Sequence Changes in a Minibinder against an ErfK/YbiS/YcfS/YnhG Family Protein

The target was an ErfK/YbiS/YcfS/YnhG family protein from Pseudomonadota, and the binder was a designed minibinder.

Target sequence: MFRPALVLVLSAAPVAGQAAPDLAPPEQRATRIHVDKSDRRMTLYRGDEAIARYAVRLGDAPHGHKQREGDERTPEGDYTINGRNPNSRFHLSLRISYPSATDRRRAREGGYPPGGDIMIHGGNAGYRAFDWTDGCIAVTNAEMDRVYALVPNGTPIHIDP

Starting binder sequence: DDDDDDDDLVDSKGLSPALTKLSRATAYAKRILEKSDKGEASDAQFKKAIRKSADAIKYAEKHGEKTALEEHMLKLAKKEHKKIKKAKAAQ

Predicted structure:
Amino acid sequence: MFRPALVLVLSAAPVAGQAAPDLAPPEQRATRIHVDKSDRRMTLYRGDEAIARYAVRLGDAPHGHKQREGDERTPEGDYTINGRNPNSRFHLSLRISYPSATDRRRAREGGYPPGGDIMIHGGNAGYRAFDWTDGCIAVTNAEMDRVYALVPNGTPIHIDP
Amino acid sequence: DDDDDDDDLVDSKGLSPALTKLSRATAYAKRILEKSDKGEASDAQFKKAIRKSADAIKYAEKHGEKTALEEHMLKLAKKEHKKIKKAKAAQ
């Protein structure tokens, strides 16, 4: 199966006019995602193999686990991809399952809403770009085409500090 | 307003003029704020950061394409502009 490298990487599906990329065949898909916030890196894995690696940008307050709505932090911990949006304002997006039950409890004890709508999405621009999101994880549009094609709902994601 | 080496902080390939100006101004302001936290920012650097942010904001408001990314970066540039002015005043 020639899917992963030749067509999508070279074509940069920005030409995808109307349609978001279809999911790759099951045997080519990622089985988990790792985000290292301090390295600004997202790695897609299939089994033990790293199949893609991206530089990312984070929330404008990039340090620390998200505590509440509006704090511009990117969550840390274990989550699941639980939504796919082909019509994102930032090209394409995948939803991360923040807030967990634990996040909701912590925010409630602090007297704040926990926030939500934490995504992996496109829109990241420029080499040496800075962290700029409201807590989401940004890649370029071309990179997001590949991520969207490789990551189904249900994919676990682990986000380290 | 001739930005020199500081424009290397943002690769402008494929960016609109407004997005380029907003991104460069924001990147420079963030850099000067980091230097300010170390006591290493000069008055000239503060003034340059303030001018770059003000000019980028004005350009984007008048000439921007109003895309979602441009609107977001405009908001961010305004936030950094306020921070850099506050940091200069506290110096």

All structures, and all changes in binding, were computed rather than measured in an experiment.

1. The first mutant carried L9H/L15M, one mutation in helix 1 and one in the loop that follows it. The predicted outcome of L9H/L15M was no real change in binding to the target, and the parent sequence was kept. In the parent sequence, binder L9 made only marginal contact with target A129, and L15 only marginal contact with target A125. H9 had no lasting contact, whereas M15 lay against A125 and G126 of the target. Binder K75, which was not mutated, also formed a salt bridge with target D134. The modest gains around M15 and K75 did not translate into better predicted binding, and the contacts do not show why.

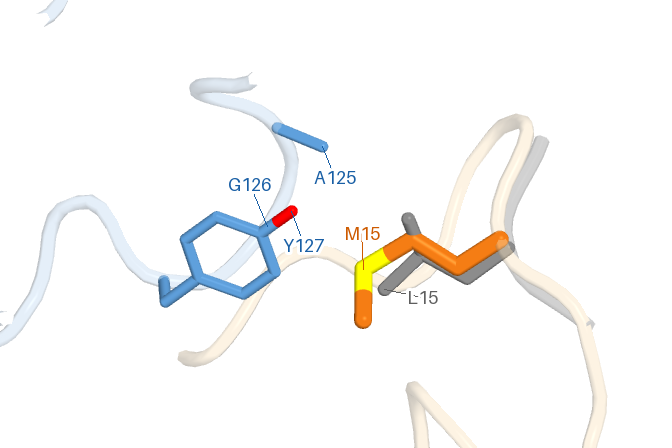
Close-up of L15M near target residues A125, G126 and Y127, with the old side chain in gray, the new one in orange and the target's residues in blue. In every panel, a dashed line is a polar contact in that particular model; the text follows the consensus of the predictions, so the two can differ.

2. The second mutant carried A27Q in helix 2 and L76Y in helix 4. Bearing the A27Q/L76Y substitutions, the binder was predicted to bind the target far less strongly, and the parent sequence stood. Binder A27 had rested on target F130, and binder L76 had covered both F130 and W132. With both mutations present, neither new side chain could be placed reliably against the target. Q27 and Y76 are both larger and more polar than the residues they replaced, which may have suited this aromatic surface poorly, although the two effects cannot be separated.

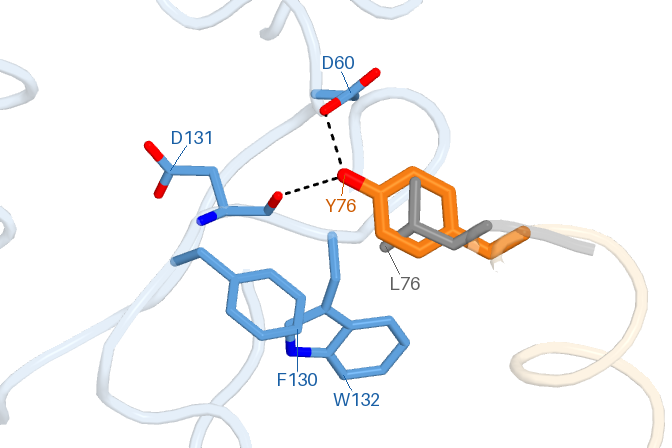
Close-up of L76Y near target residues D60, F130, D131 and W132.

3. The third mutant combined A27F in helix 2 with A68Y and L69T in helix 4. The A27F/A68Y/L69T variant's predicted engagement with the target faded severely, so the parent sequence was retained. The parent's A27 touched target F130, A68 touched target R89, and L69 filled the space beside target F90 and W132. None of the three replacements had a dependable position in the model. A plausible reason is size: two small alanines gave way to bulky aromatic rings, while L69 gave way to a smaller, more polar residue.

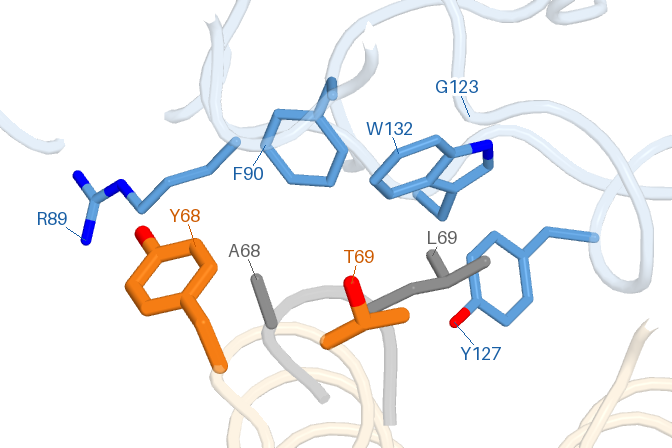
Close-up of L69T and A68Y near target residues R89, F90, G123, Y127 and W132.

4. The fourth mutant carried L69H/L76N, both in helix 4. The affinity of the L69H/L76N variant for the target was estimated to be far lower than that of the running best, which remained the parent sequence. Binder L69 had packed against target F90 and W132, and binder L76 against target F130 and W132. The model gave neither H69 nor N76 a trustworthy placement. Both mutations exchanged a greasy side chain for a polar one, which probably weakened the hydrophobic contact with the target's aromatic residues.

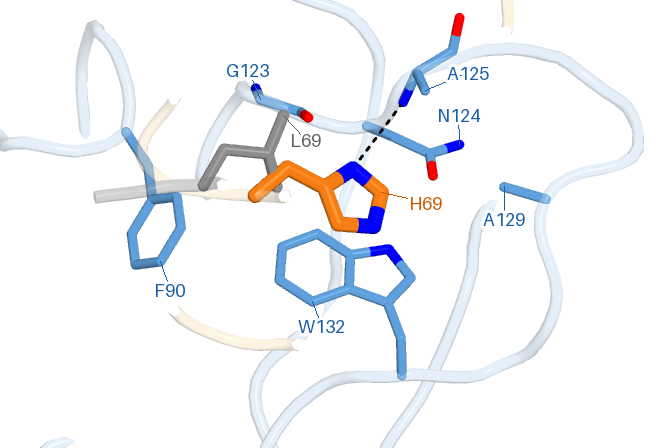
Close-up of L69H near target residues F90, G123, N124, A125, A129 and W132.

5. The fifth mutant carried D11Y in the loop after helix 1 and K79L in helix 4. For the D11Y/K79L variant, binding was expected to be much weaker than the running best's, and the parent sequence was unchanged. Binder D11 had only brushed target G126, but binder K79 had formed salt bridges with target D60 and E72. Neither Y11 nor L79 settled into a convincing position. Leucine has no charge with which to answer two acidic residues, so K79L was the likelier source of the loss, though D11Y was not tested alone.

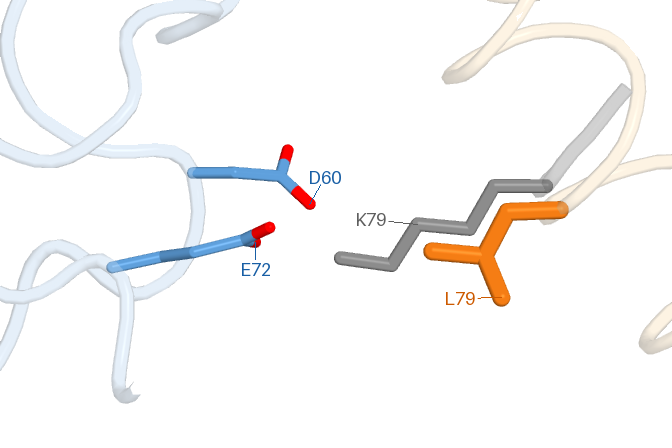
Close-up of K79L near target residues D60 and E72.

6. The sixth mutant carried D11E in the loop, K30L in helix 2 and L76K in helix 4. The predicted outcome of D11E/K30L/L76K was a large loss of binding to the target, and the parent sequence was kept. The parent's K30 paired with target D60 and also lay along target F130, while L76 covered F130 and W132. D11 had made only slight contact with target G126. No replacement was positioned with any certainty. The mutant removed a positive charge facing D60 and put another on a hydrophobic patch, and either change could plausibly have been harmful.

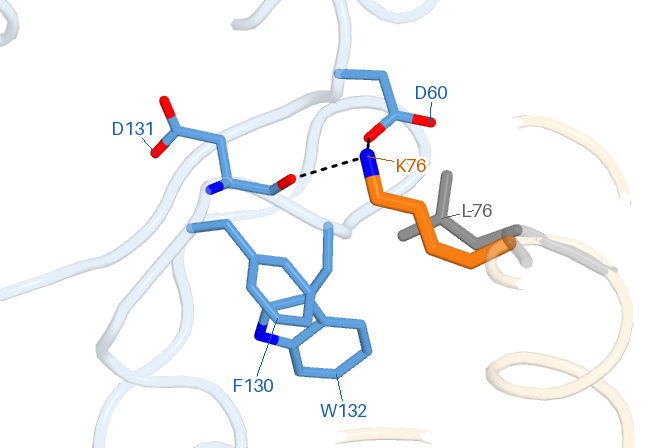
Close-up of L76K near target residues D60, F130, D131 and W132.

7. The seventh mutant paired L9H in helix 1 with A68I in helix 4. Bearing the L9H/A68I substitutions, the binder was predicted to bind the target less strongly, and the parent sequence was retained. Binder L9 had barely reached target A129, and binder A68 had sat against target R89. Neither H9 nor I68 was modelled in a reliable place. L9H had already appeared in the first mutant without a predicted penalty, so the added bulk of I68 was the more likely problem.

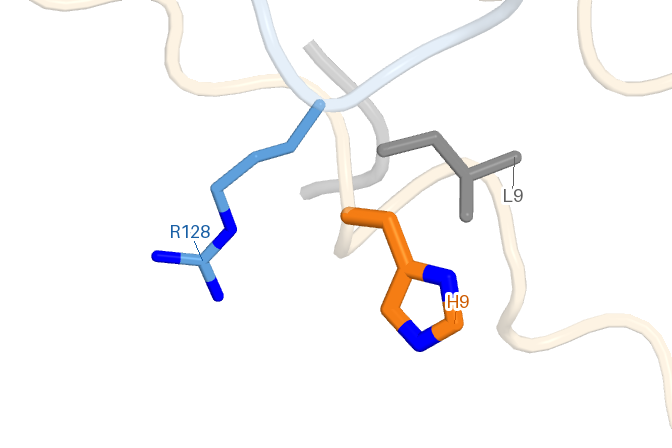
Close-up of L9H near target residue R128.

8. The eighth mutant carried A27V and K30P in helix 2 and L69K in helix 4. The A27V/K30P/L69K variant's predicted engagement with the target faded drastically, leaving the parent sequence in place. Binder A27 and K30 had both contacted target F130, K30 had also formed a salt bridge with target D60, and L69 had packed on target F90 and W132. All three positions lost a dependable pose. Proline is poorly tolerated within a helix and cannot replace lysine's charge, so K30P was probably damaging, but the other mutations may have contributed.

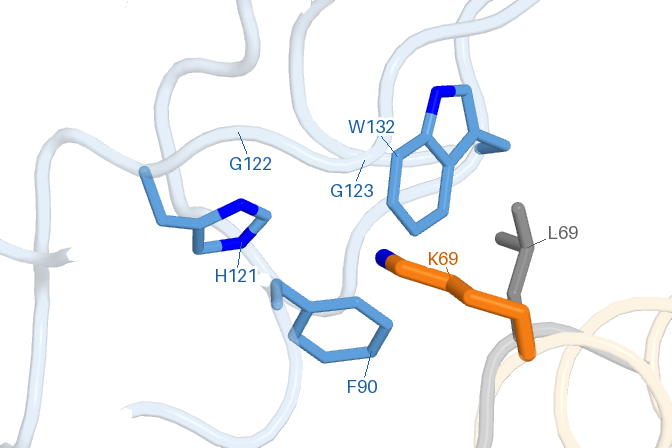
Close-up of L69K laid onto the earlier design's pose, near target residues F90, H121, G122, G123 and W132.

9. The ninth mutant carried L9E in helix 1 and A27S/K30Q in helix 2. The affinity of the L9E/A27S/K30Q variant for the target was estimated to be far lower than that of the running best, and the parent sequence stood. The parent's L9 grazed target A129, A27 rested on target F130, and K30 joined contact with F130 to a salt bridge with target D60. None of these interactions could be recovered with confidence. Glutamine is polar but uncharged, so K30Q would have forfeited the salt bridge, which may explain part of the decline.

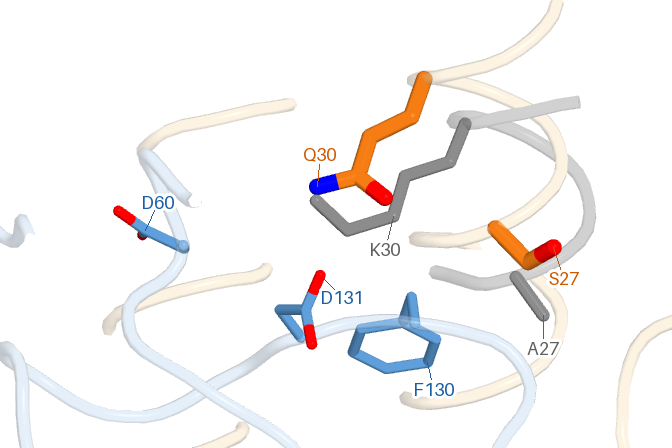
Close-up of K30Q and A27S near target residues D60, F130 and D131.

10. The tenth mutant carried D8E in helix 1 and A68D/L76Y in helix 4. For the D8E/A68D/L76Y variant, binding was expected to be much weaker than the running best's, so the parent sequence was not replaced. Binder D8 had no lasting contact with the target, A68 lay on target R89, and L76 packed against target F130 and W132. The replacements were all left without a reliable placement. An acid at position 68 might have been expected to attract R89, so charge does not account for the result. L76Y had also been present in the second mutant, which makes it a reasonable suspect.

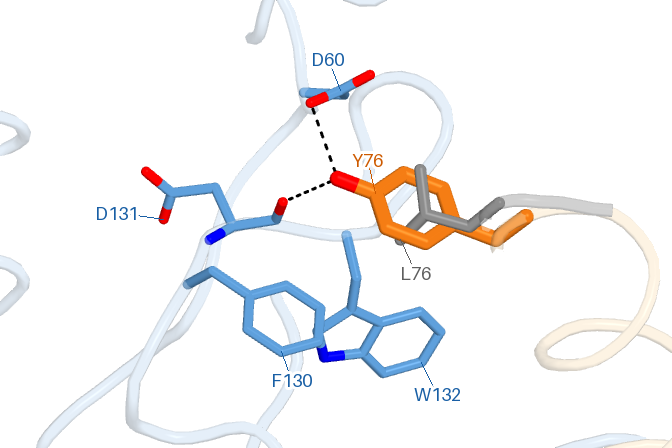
Close-up of L76Y near target residues D60, F130, D131 and W132.

11. The eleventh mutant carried S23F/T26I in helix 2 and A44K in helix 3. The predicted outcome of S23F/T26I/A44K was no real change in binding to the target, and the parent sequence was kept. Binder S23 had only skimmed target F130, whereas F23 packed against both A125 and F130. Position 26 contacted F130 before and after mutation, and position 44 had no lasting contact in either case. The larger hydrophobic surface at position 23 thus brought no predicted benefit, for reasons the contacts do not reveal.

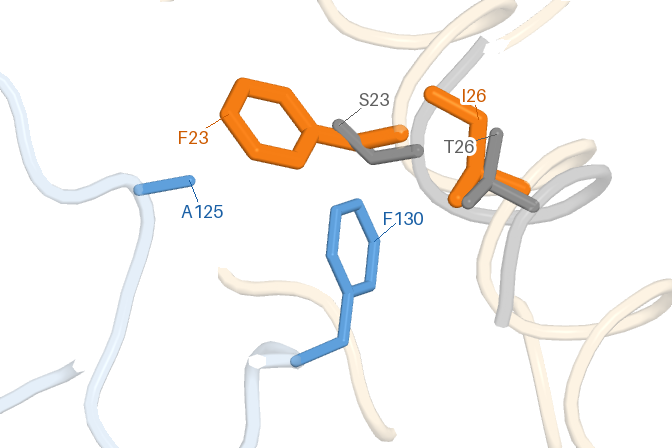
Close-up of S23F and T26I near target residues A125 and F130.

12. The twelfth mutant carried S23D in helix 2 and L76I in helix 4. Bearing the S23D/L76I substitutions, the binder was predicted to bind the target less strongly, and the parent sequence was retained. D23 made only faint contact with target A125 and F130, little different from S23. I76 still packed on target W132 but no longer on F130. The decline may reflect that lost hydrophobic contact, although a charged residue at position 23 could also have contributed.

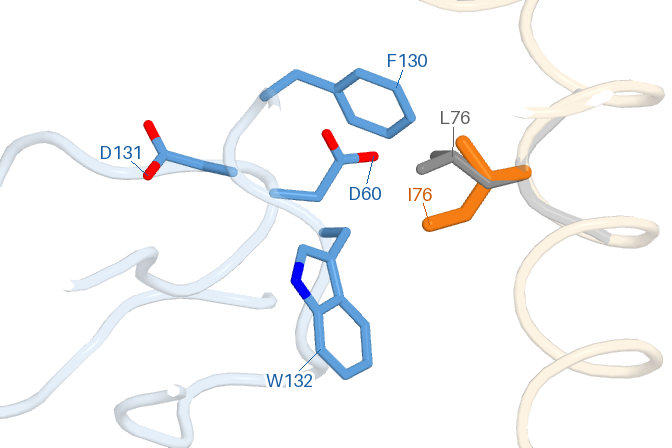
Close-up of L76I near target residues D60, F130, D131 and W132.

13. The thirteenth mutant carried L9E in helix 1 and A68L in helix 4. The L9E/A68L variant's predicted engagement with the target faded severely, and the parent sequence remained. Binder L9 had made minimal contact with target A129, while the small A68 had rested against target R89. Neither E9 nor L68 was placed credibly. Extra bulk beside R89 may have been unwelcome, but the acidic residue at position 9 is an equally open explanation.

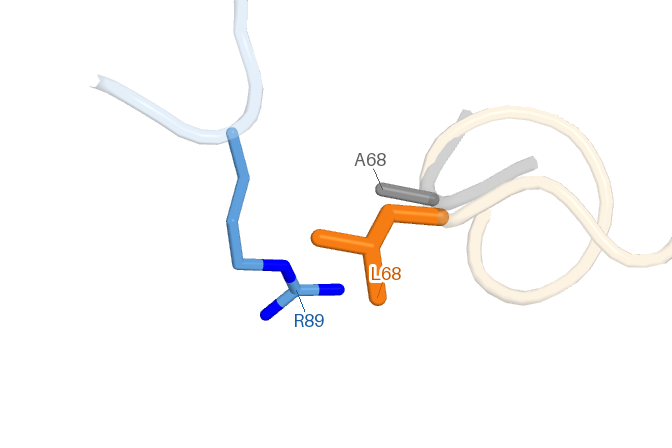
Close-up of A68L laid onto the earlier design's pose, near target residue R89.

14. The fourteenth mutant carried L9I in helix 1 and K83I in helix 4. The affinity of the L9I/K83I variant for the target was estimated to be lower than that of the running best, and the parent sequence was kept. I9 packed on target A129 more firmly than L9 had, and position 83 lacked lasting contact with the target both before and after. The local contacts therefore do not explain the predicted loss.

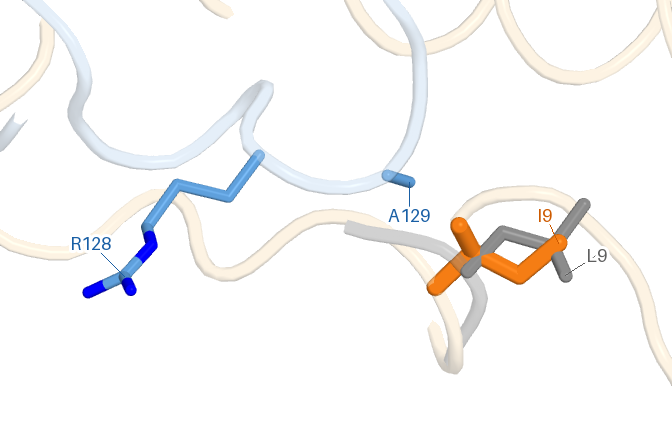
Close-up of L9I near target residues R128 and A129.

15. The fifteenth mutant carried D8K in helix 1 and K79E in helix 4. For the D8K/K79E variant, binding was expected to be weaker than the running best's, and the parent sequence stood. Binder D8 had no steady partner, but binder K79 had bridged to target D60 and E72. Neither K8 nor E79 was modelled in a dependable position. K79E set a negative charge where the target already presents two, so repulsion probably contributed to the loss.

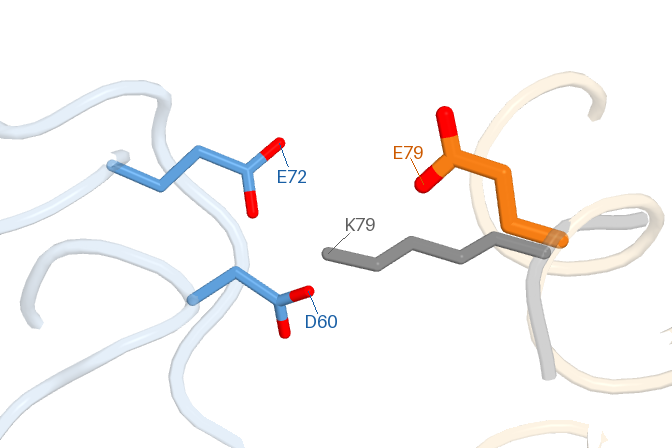
Close-up of K79E near target residues D60 and E72.

16. The sixteenth mutant carried H72Y/M73W, neighbouring mutations in helix 4. The predicted outcome of H72Y/M73W was a large loss of binding to the target, and the parent sequence was retained. The side chain of binder H72 had hydrogen-bonded to the backbone of target W132 and packed on that residue, while binder M73 had covered target F130 and W132. Y72 and W73 had no trustworthy placement. Both new side chains are bulkier, and crowding against the target is a possible cause.

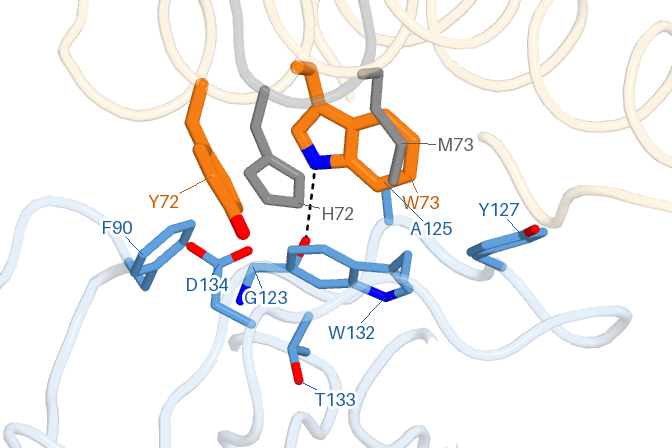
Close-up of M73W and H72Y near target residues F90, G123, A125, Y127, W132, T133 and D134.

17. The seventeenth mutant carried S12A in the loop after helix 1 and S23A in helix 2. Bearing the S12A/S23A substitutions, the binder was predicted to bind the target more strongly, and this mutant became the new parent sequence. Position 12 had no lasting contact before or after, but A23 packed on target Y127, where S23 had only skimmed F130. Nearby, binder V10 also packed on Y127, and the backbone of binder D11 hydrogen-bonded to the backbone of target G126. A small, nonpolar residue at position 23 probably suited Y127, though S12A may have helped to settle the loop.

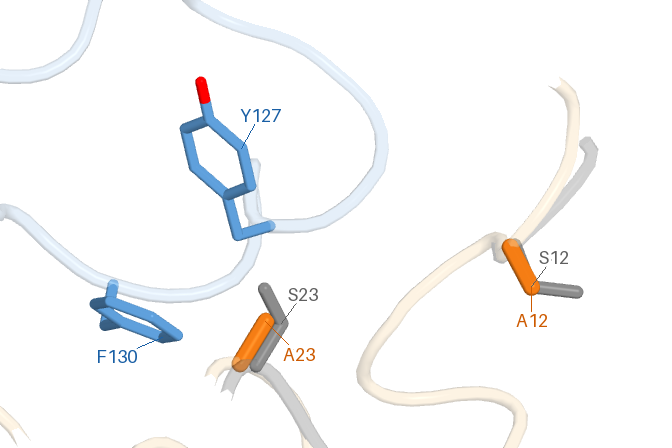
Close-up of S23A and S12A near target residues Y127 and F130.

18. The eighteenth mutant, built on S12A/S23A, added T26I in helix 2 and M73F/E80Y in helix 4. The T26I/M73F/E80Y variant's predicted engagement with the target intensified greatly, and it replaced the parent sequence. I26 still packed on target F130, and F73 kept M73's contacts with target Y127, F130 and W132. The clearest change was at position 80: E80 had placed a like charge close to target D60, whereas Y80 hydrogen-bonded to D60 and packed on it. The side chain of binder K30 also gained a hydrogen bond to the backbone of target D131, while binder L69 lost contact with Y127 and L76 lost contact with F130. Relief of the repulsion at D60 was probably important, but the three mutations were not tested separately.

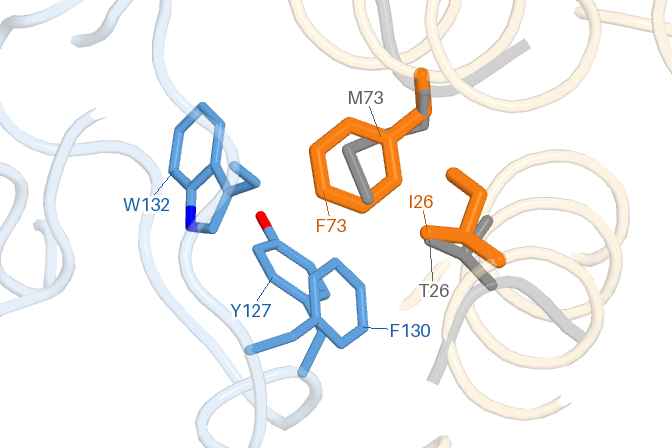
Close-up of M73F and T26I near target residues Y127, F130 and W132.

The eighteenth mutant was the best design overall, with predicted binding far stronger than that of the starting sequence. It carried S12A/S23A/T26I/M73F/E80Y.

Final binder sequence: DDDDDDDDLVDAKGLSPALTKLARAIAYAKRILEKSDKGEASDAQFKKAIRKSADAIKYAEKHGEKTALEEHFLKLAKKYHKKIKKAKAAQ

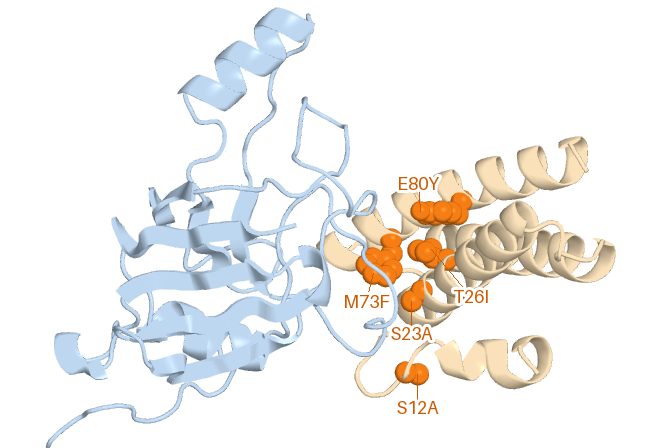
The whole final complex, with the target in pale blue, the binder in pale orange and the side chains that differ from the start shown as orange spheres.

Taken together, the predictions favored a binder that offered this target a hydrophobic face edged with positive charge. The target's F90, Y127, F130 and W132 formed the aromatic part of the site. Against them, leucine was favored at binder positions 69 and 76: every polar or charged replacement there accompanied a large predicted loss, and even L76I appeared in a weaker mutant. Phenylalanine was accepted at position 73, while tryptophan was tried only alongside H72Y, so its own effect is unknown. H72 was best left in place for its contacts with W132.

The target's acidic residues called for a different chemistry. Lysine was favored at positions 30 and 79, where it paired with D60 or with D60 and E72, and no replacement tried at either position was predicted to do well. At position 80, an uncharged tyrosine able to hydrogen-bond with D60 appeared preferable to glutamate. Small residues seemed to suit positions 23, 27 and 68. Larger side chains at 27 and 68 always accompanied predicted losses, although A27S did as well, and phenylalanine at position 23 was merely neutral. The predictions therefore advise against polar groups on the aromatic patch, negative charge near D60 and E72, and added bulk where alanine already fits. Because most mutations were made in combination, these lessons remain provisional, and whether any of the designs truly binds is unknown.